# Side-chain changes at the interface of a thioredoxin minibinder

The binder covers a surface of thioredoxin from Ignavibacteriota made of several loops and the edges of neighbouring helices, where a tryptophan and other nonpolar side chains lie among charged residues. All structures and binding effects described here are computational predictions, with no experimental measurement behind them.

Target sequence: MKLTAIKDSEFEREVLNAGGLVIANLWAPWSRPSRIALSILEQIGDRHAADLKIVTVNVDKNEKTAKDFGVNKIPTLLFFEGGKLVDRAHGISSLKYLEARINLLISAPASPAMIPQFQSP

Starting minibinder, 88 residues: GLEVTYEEKNDTATLTVKYKDKNGKKVEVTLAYPKGEPAKDWLPVMRKVRKVLSDKGYDEDTIIAVQQAFSDAGILGKDAKFIKSINQ

In silico complex, binder last:
């Protein structure tokens, strides 16, 4: 599944005004770890298309989103439920850890900020 | 692939990137910048690299290749205010 690339100007419509669970992947083509994260998210998108929207923001060309959410390192995943930021993750853990975090958010959609955040080493 | 040369002389660091583009053309880009302490935030450094190269007319593939070389070389935290392309 190809993930939808969005610009800063589209963030409100595609993420904040979207229903359900949305992951915004802040990345850049020059960053090998963020390219790995992109590949992992494409696989997750394939398995969870009915329950999850994934968008990408190239922060090298779209400065506002990274600034608005205080993102200084990439990759960074921002997790939104009903337009509210409920979790974030820096770096990439194994696919099973990321998918487990997603499954928790799908099964408890009204519980912001109660799920421990993953930390990348 | 990319061929990368990194040199320091006095207060100046120089990064040279050589690669063949998708058409087989050889591309060589050299950036000069002050050596210094790592910046807290990598994104402004990479955006400055992009702007310097874009202002010189380099294409997207070249800009990304040079940015990747910067990232791969671990040249973290160089002062984003003073990055120059040494014309090739």
């Amino acid at each position: 599944m190809k993930l939808t690339a969005i610009k800063d100007s589209e963030f409100e419509r595609e993420v904040l005004n979207a229903g359900g669970l949305v992951i915004a992947n802040l990345w850049a083509p020059w960053s090998r770890p963020s390219r790995i994260a992109l590949s992992i998210l494409e696989q997750i998108g394939d398995r969870h298309a009915a329950d999850l929207k994934i968008v990408t923001v190239n922060v090298d060309k779209n400065e506002k989103t990274a600034k608005d959410f205080g993102v200084n390192k990439i990759p960074t995943l921002l997790f939104f439920e009903g337009g509210k930021l409920v979790d974030r993750a820096h770096g990439i853990s194994s696919l099973k850890y990321l998918e487990a975090r997603i499954n928790l958010l799908i099964s408890a959609p009204a519980s912001p900020a109660m799920i421990p955040q993953f930390q990348s080493p | 692939g990319l061929e990368v040369t990194y040199e320091e002389k006095n207060d100046t660091a120089t990064l040279t990137v050589k690669y063949k583009d998708k058409n087989g053309k050889k591309v060589e880009v050299t950036l000069a910048y002050p050596k210094g302490e790592p910046a807290k935030d990598w994104l402004p450094v990479m955006r400055k690299v992009r702007k310097v190269l874009s202002d010189k007319g380099y294409d997207e593939d070249t800009i990304i290749a040079v940015q990747q070389a910067f990232s791969d070389a671990g040249i973290l935290g160089k002062d984003a205010k003073f990055i120059k392309s040494i014309n090739q």

The binder initially meets this surface mainly through two helices. Leu43 and Met46 of the first, and Ile64, Gln67, Gln68 and Ser71 of the second, surround target Trp30. Each design is made from and compared with the parent sequence, meaning the best one so far.

## The loops and the edge near target Asp60

The first design, P38E/G77P, changes two binder loop residues that make no steady contact with the target. It is predicted to be advantageous and becomes the parent sequence. Neither new residue makes steady contact either, so the interface does not explain the gain, although proline might stiffen its loop.

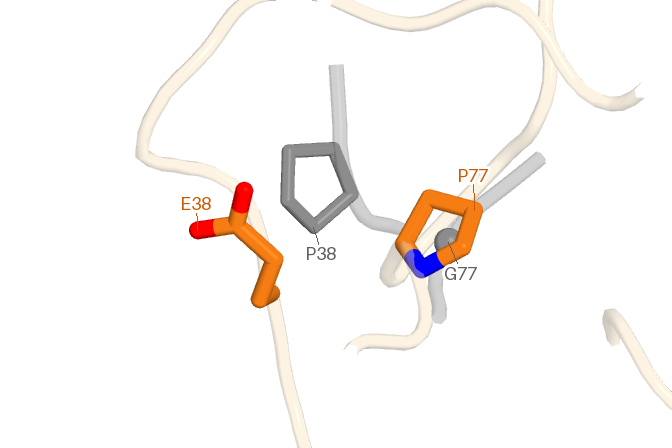
P38E/G77P, with no target residue near enough to draw; in the close-ups, old side chains are gray, new ones orange and target residues blue. The close-ups each come from a single predicted structure, whose polar contacts are dashed; the text follows the consensus of the predictions, so the two can differ.

In P44D/Q67L, the first-helix proline has no steady partner, while second-helix Gln67 rests on target Trp30 and hydrogen-bonds to target Asp60. The predicted effect is negative. Leucine keeps the ring contact but cannot form the hydrogen bond, a possible cost, though Asp44 could also matter without engaging the target.

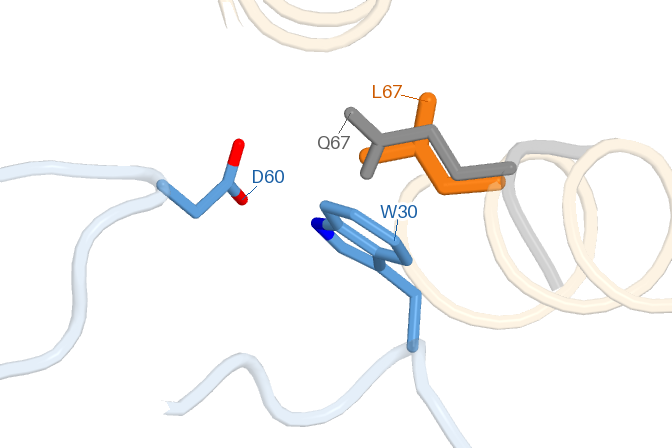
Q67L beside target Trp30 and Asp60.

E60R/Q67H alters the same glutamine along with binder Glu60, which forms a salt bridge from the second helix to target Lys61. The pair is predicted to be severely damaging. No reliable binding arrangement emerges, so new contacts cannot be described; placing arginine opposite a lysine may introduce repulsion.

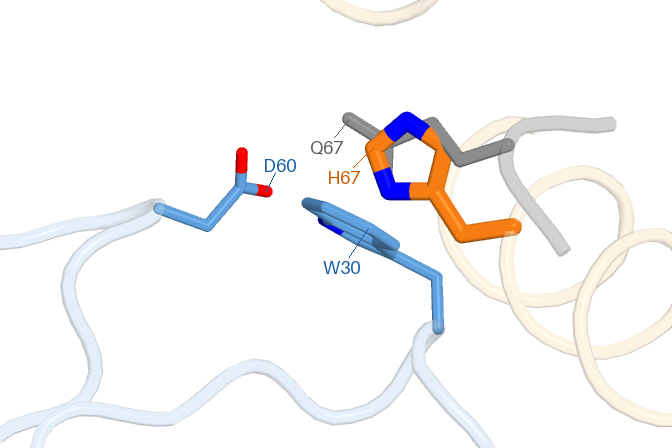
Q67H overlaid on the parent's pose, with target Trp30 and Asp60.

## The first helix and the target's Asn72 loop

W42Q/A65I replaces a first-helix tryptophan that only grazes target Asn72 and a second-helix alanine with no steady contact. The predicted effect is positive, and both swaps are carried forward. Gln42 lies against target Trp30 and Lys73, forms a backbone-to-backbone hydrogen bond with Asn72, and hydrogen-bonds to the backbone of Ile74. Ile65 makes no steady contact, and binder Gln67 loses its bond to target Asp60. A slimmer, polar side chain plausibly suits the loop's exposed backbone, though the two swaps are not separated.

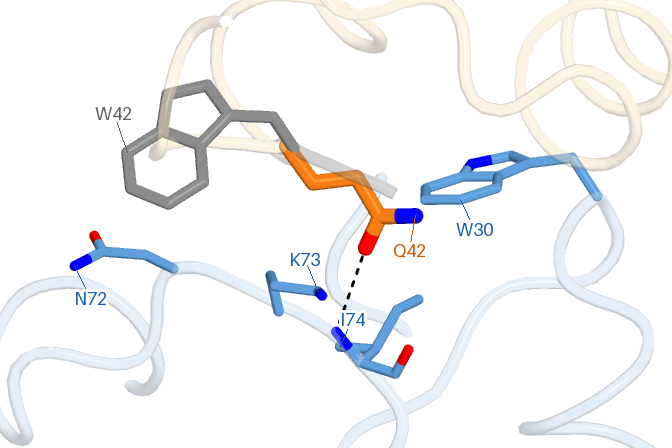
W42Q with target Trp30, Asn72, Lys73 and Ile74.

K40Q/Q42M exchanges this well-connected glutamine and a loop lysine that just brushes target Lys73. It is predicted to be strongly damaging. Gln40 now leans on Lys73, but Met42 has no steady contact and binder Asp41 leaves target Asn72. Methionine has similar reach to glutamine but lacks its amide, which may be what anchors this segment.

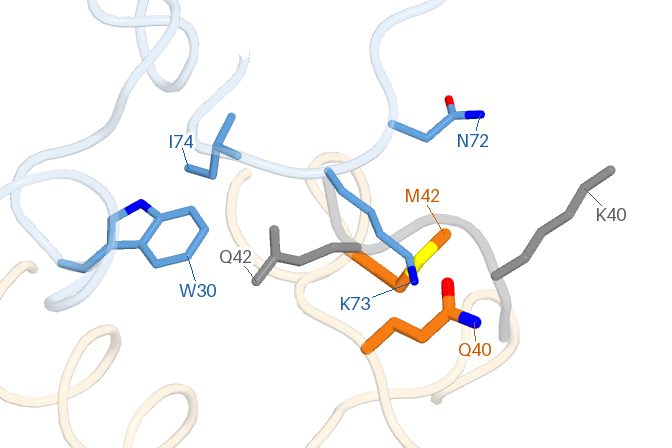
K40Q/Q42M near target Trp30, Asn72, Lys73 and Ile74.

## The charged rim and the patch around target Trp30

R47K/D61P changes a first-helix arginine that now forms a salt bridge with target Glu63, and a second-helix aspartate without a steady partner. The swaps are predicted to be tolerated, with essentially no change, and the parent sequence stays. Lys47 preserves the bridge, though it sits near the like charge of target Lys67, and Pro61 makes no steady contact. Either basic residue seems able to serve Glu63.

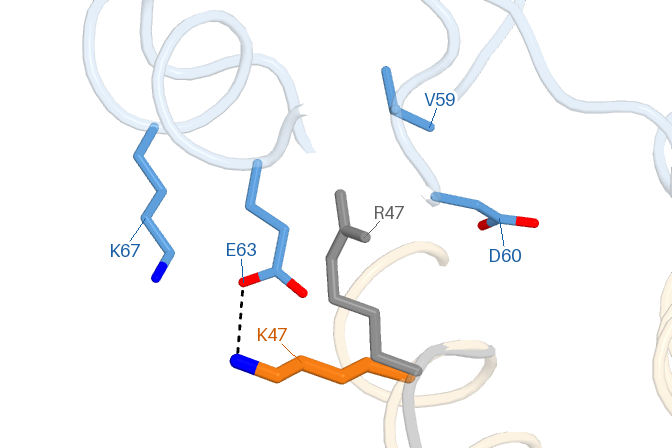
R47K with target Val59, Asp60, Glu63 and Lys67.

Both swaps of I64F/D72E lie in the second helix, where Ile64 contacts target Pro29 and Trp30, and Asp72 packs against and pairs with target Arg32. The predicted effect is negative. Phe64 keeps both partners and Glu72 keeps the salt bridge, but binder positions 68 and 72 no longer pack on Arg32. The larger side chains may loosen the fit there.

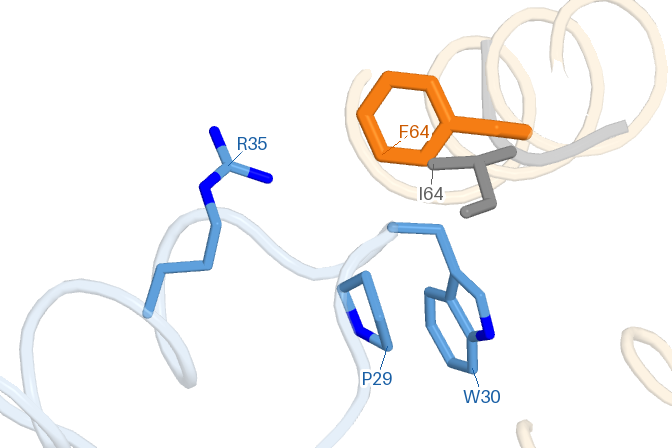
I64F with target Pro29, Trp30 and Arg35.

L43A/Q68M shortens first-helix Leu43, which touches target Trp30, Val59, Asn72 and Ile74 and bonds backbone to backbone with Asn72. It also replaces Gln68, which lies on target Trp30 and Arg32. This design is predicted to be highly damaging. Ala43 retains only Asn72, Met68 only Trp30, and binder Gln42 loses target Lys73 and Ile74. Alanine probably leaves the nonpolar patch underfilled, and contacts gained elsewhere do not compensate.

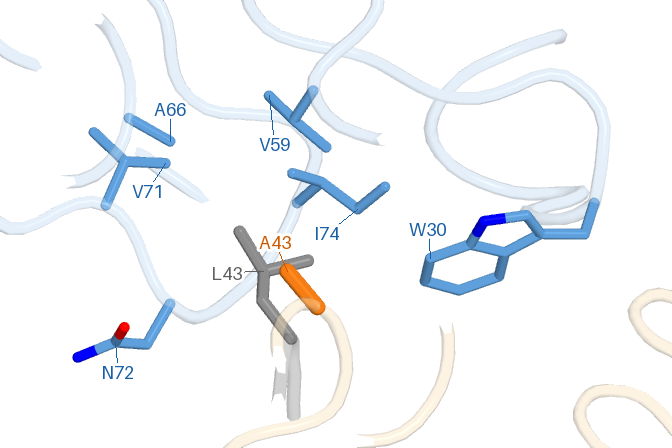
L43A among target Trp30, Val59, Ala66, Val71, Asn72 and Ile74.

L43M/D72M puts methionine in place of the same leucine and of the aspartate paired with target Arg32. The predicted effect is strongly negative. Met43 reaches target Trp30, Val59 and Asn72 but misses Ile74, and binder positions 42 and 43 both lose their backbone bonds to Asn72. Met72 has no steady contact. Either the loss of leucine's branched shape or the missing salt bridge could be responsible.

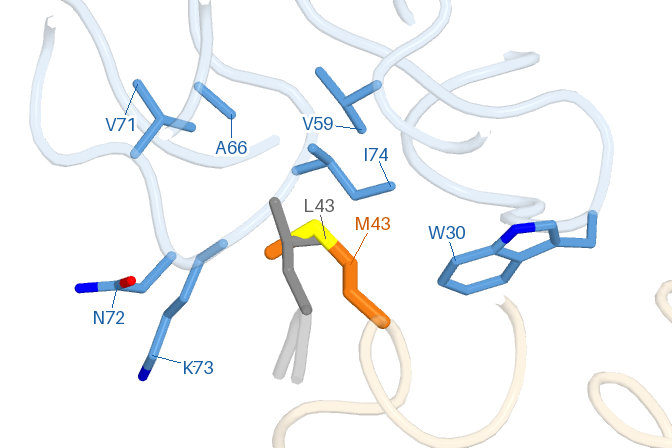
L43M with target Trp30, Val59, Ala66 and the Val71–Ile74 stretch.

D41N/L43N swaps Leu43 together with loop residue Asp41, which touches and hydrogen-bonds to target Asn72. It is predicted to be severely damaging. Asn41 keeps both interactions, whereas Asn43 trades all of leucine's packing for a hydrogen bond to the backbone of target Val71. Asparagine is close to leucine in size, so its polarity is the likelier problem.

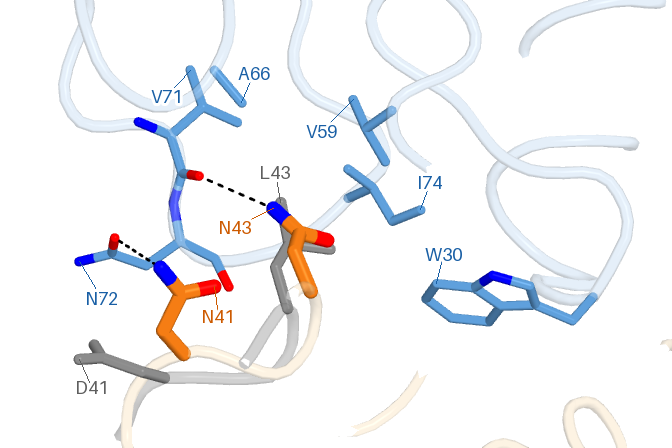
D41N/L43N with target Trp30, Val59, Val71, Asn72 and Ile74.

Q42L/I64V removes the amide bonded to the target's Asn72 loop and trims the isoleucine on target Pro29 and Trp30. The predicted effect is markedly negative. Leu42 touches only Trp30, Val64 only Pro29, and binder Leu43 loses its backbone bond to Asn72. As with methionine, a nonpolar residue at 42 seems unable to hold the loop, though the smaller valine may contribute.

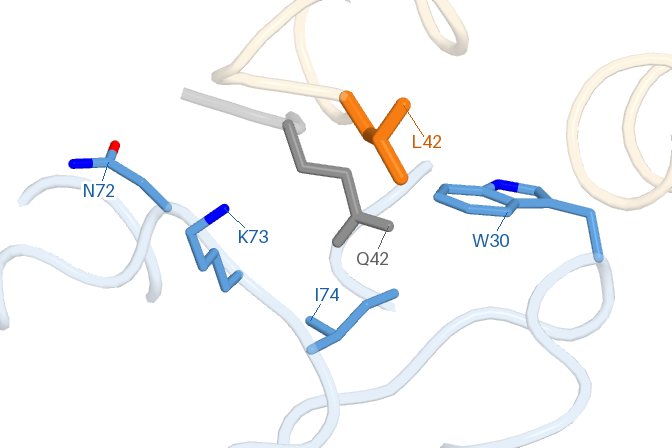
Q42L with target Trp30, Asn72, Lys73 and Ile74.

R47P/Q68K replaces the arginine paired with target Glu63 and the glutamine lying on target Trp30 and Arg32. The combination is predicted to be very damaging, and yields no dependable model of the complex. Proline may distort the first helix as well as removing a salt bridge, and lysine would bring positive charge toward the target's arginines.

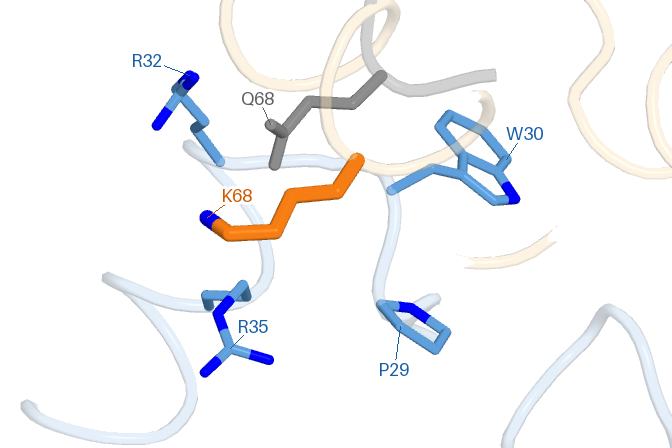
Q68K superimposed on the parent's pose, with target Pro29, Trp30, Arg32 and Arg35.

## The binder's tail and the two contact helices

D79E/F82V changes two loop residues near the binder's C terminus, neither in steady contact with the target. It is predicted to be advantageous and becomes the parent sequence. The new residues also lack steady contacts, leaving the gain unexplained. In this model, binder Leu43 also touches target Val71, and Gln68 hydrogen-bonds to target Arg35.

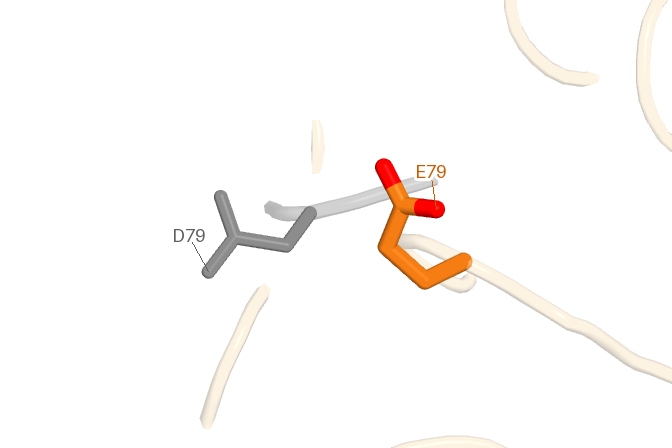
D79E, with the previous binder laid onto the new pose and no target residue close enough to show.

L43A/Q68I removes the leucine from the nonpolar patch and the glutamine from target Trp30, Arg32 and Arg35. The predicted effect is strongly negative. The binder shifts, Ala43 merely skims Trp30, Ile68 keeps only that ring, and Gln42 loses its hold on target Asn72, Lys73 and Ile74. Leucine may therefore help position its neighbour.

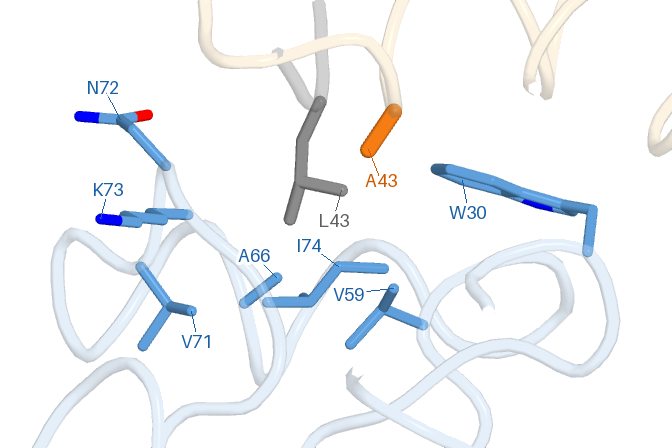
L43A with target Trp30, Val59, Ala66 and the Val71–Ile74 stretch.

Q42V/R50K changes the loop-binding glutamine and first-helix Arg50, which packs against target Asp60 and forms a salt bridge with it. It is predicted to be highly damaging. Val42 contacts only target Trp30, and Lys50 hydrogen-bonds to the backbone of Asp60 instead of pairing with its charge. Both losses may count, and the first echoes the other nonpolar swaps at 42.

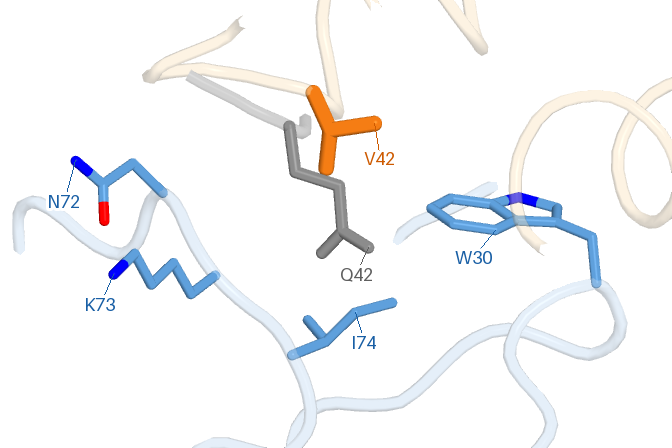
Q42V with target Trp30, Asn72, Lys73 and Ile74.

L43A/D72E shortens the leucine on the nonpolar patch and lengthens the aspartate paired with target Arg32. The predicted effect is sharply negative. Ala43 keeps only its backbone bond to target Asn72, Glu72 switches to target Arg35, and binder Gln42 and Ile64 lose contacts. D72E appeared earlier in a less damaging pair, which points toward alanine, although the parent sequence and accompanying swap differ.

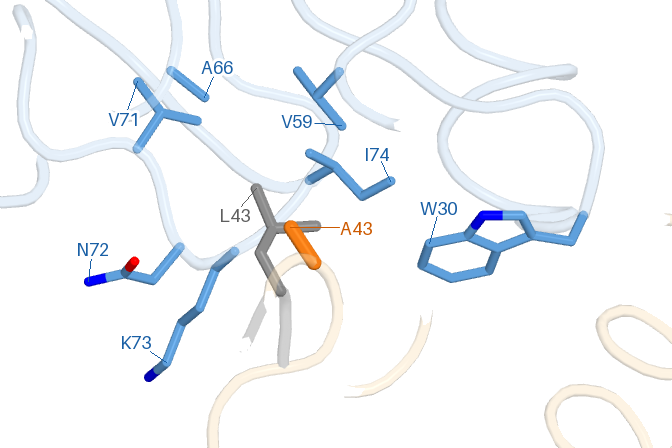
L43A beside target Trp30, Val59, Ala66 and the Val71–Ile74 stretch.

D41E/Q68M alters the loop aspartate on target Asn72 and the glutamine contacting target Trp30, Arg32 and Arg35. It is predicted to be damaging. Glu41 still touches Asn72, but Met68 keeps only Trp30, and binder Asp72 stops packing on Arg32. Glutamine's amide probably suits this boundary between ring and arginines better than a nonpolar chain does.

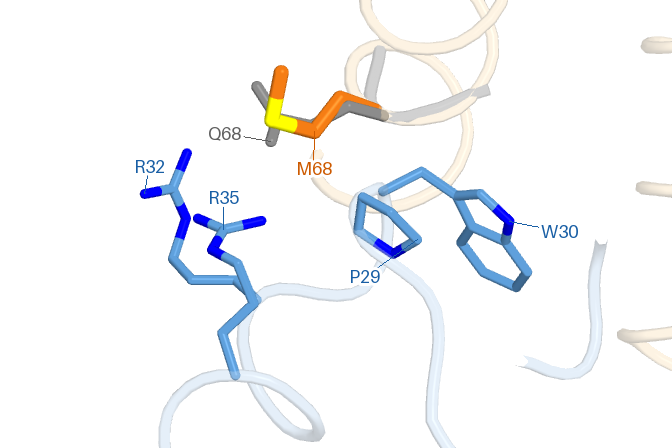
Q68M with target Pro29, Trp30, Arg32 and Arg35.

## The interface as a whole

The best design carries P38E/W42Q/A65I/G77P/D79E/F82V. It is predicted to be strongly advantageous relative to the start, and its interface is modelled with confidence. Among the changed residues, only Gln42 steadily contacts the target.

Final sequence: GLEVTYEEKNDTATLTVKYKDKNGKKVEVTLAYPKGEEAKDQLPVMRKVRKVLSDKGYDEDTIIIVQQAFSDAGILPKEAKVIKSINQ

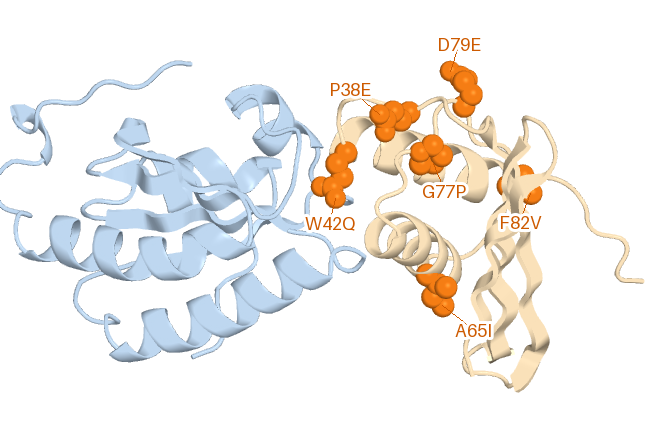
The final complex, with the target pale blue, the binder pale orange and side chains that differ from the start as orange spheres.

Because swaps come in pairs, preferences at single positions remain inferences. The predictions favor a branched, nonpolar leucine at binder position 43, covering target Trp30, Val59, Val71 and Ile74, beside a glutamine at 42 that hydrogen-bonds to the Asn72–Ile74 backbone. Binder Met46, Ile64, Gln67, Gln68 and Ser71 complete the enclosure of Trp30, though positions 46 and 71 are untested.

At the rim, the predictions favor complementary charges on the binder: arginine or lysine at 47 for target Glu63, arginine at 50 for target Asp60, and aspartate at 72 for target Arg32, with the amide of Gln68 meeting target Arg35. They argue against shrinking Leu43 or making it polar or unbranched, placing nonpolar residues at 42 or 68, resizing Ile64, putting proline at 47, and bringing positive charge toward the target's basic residues.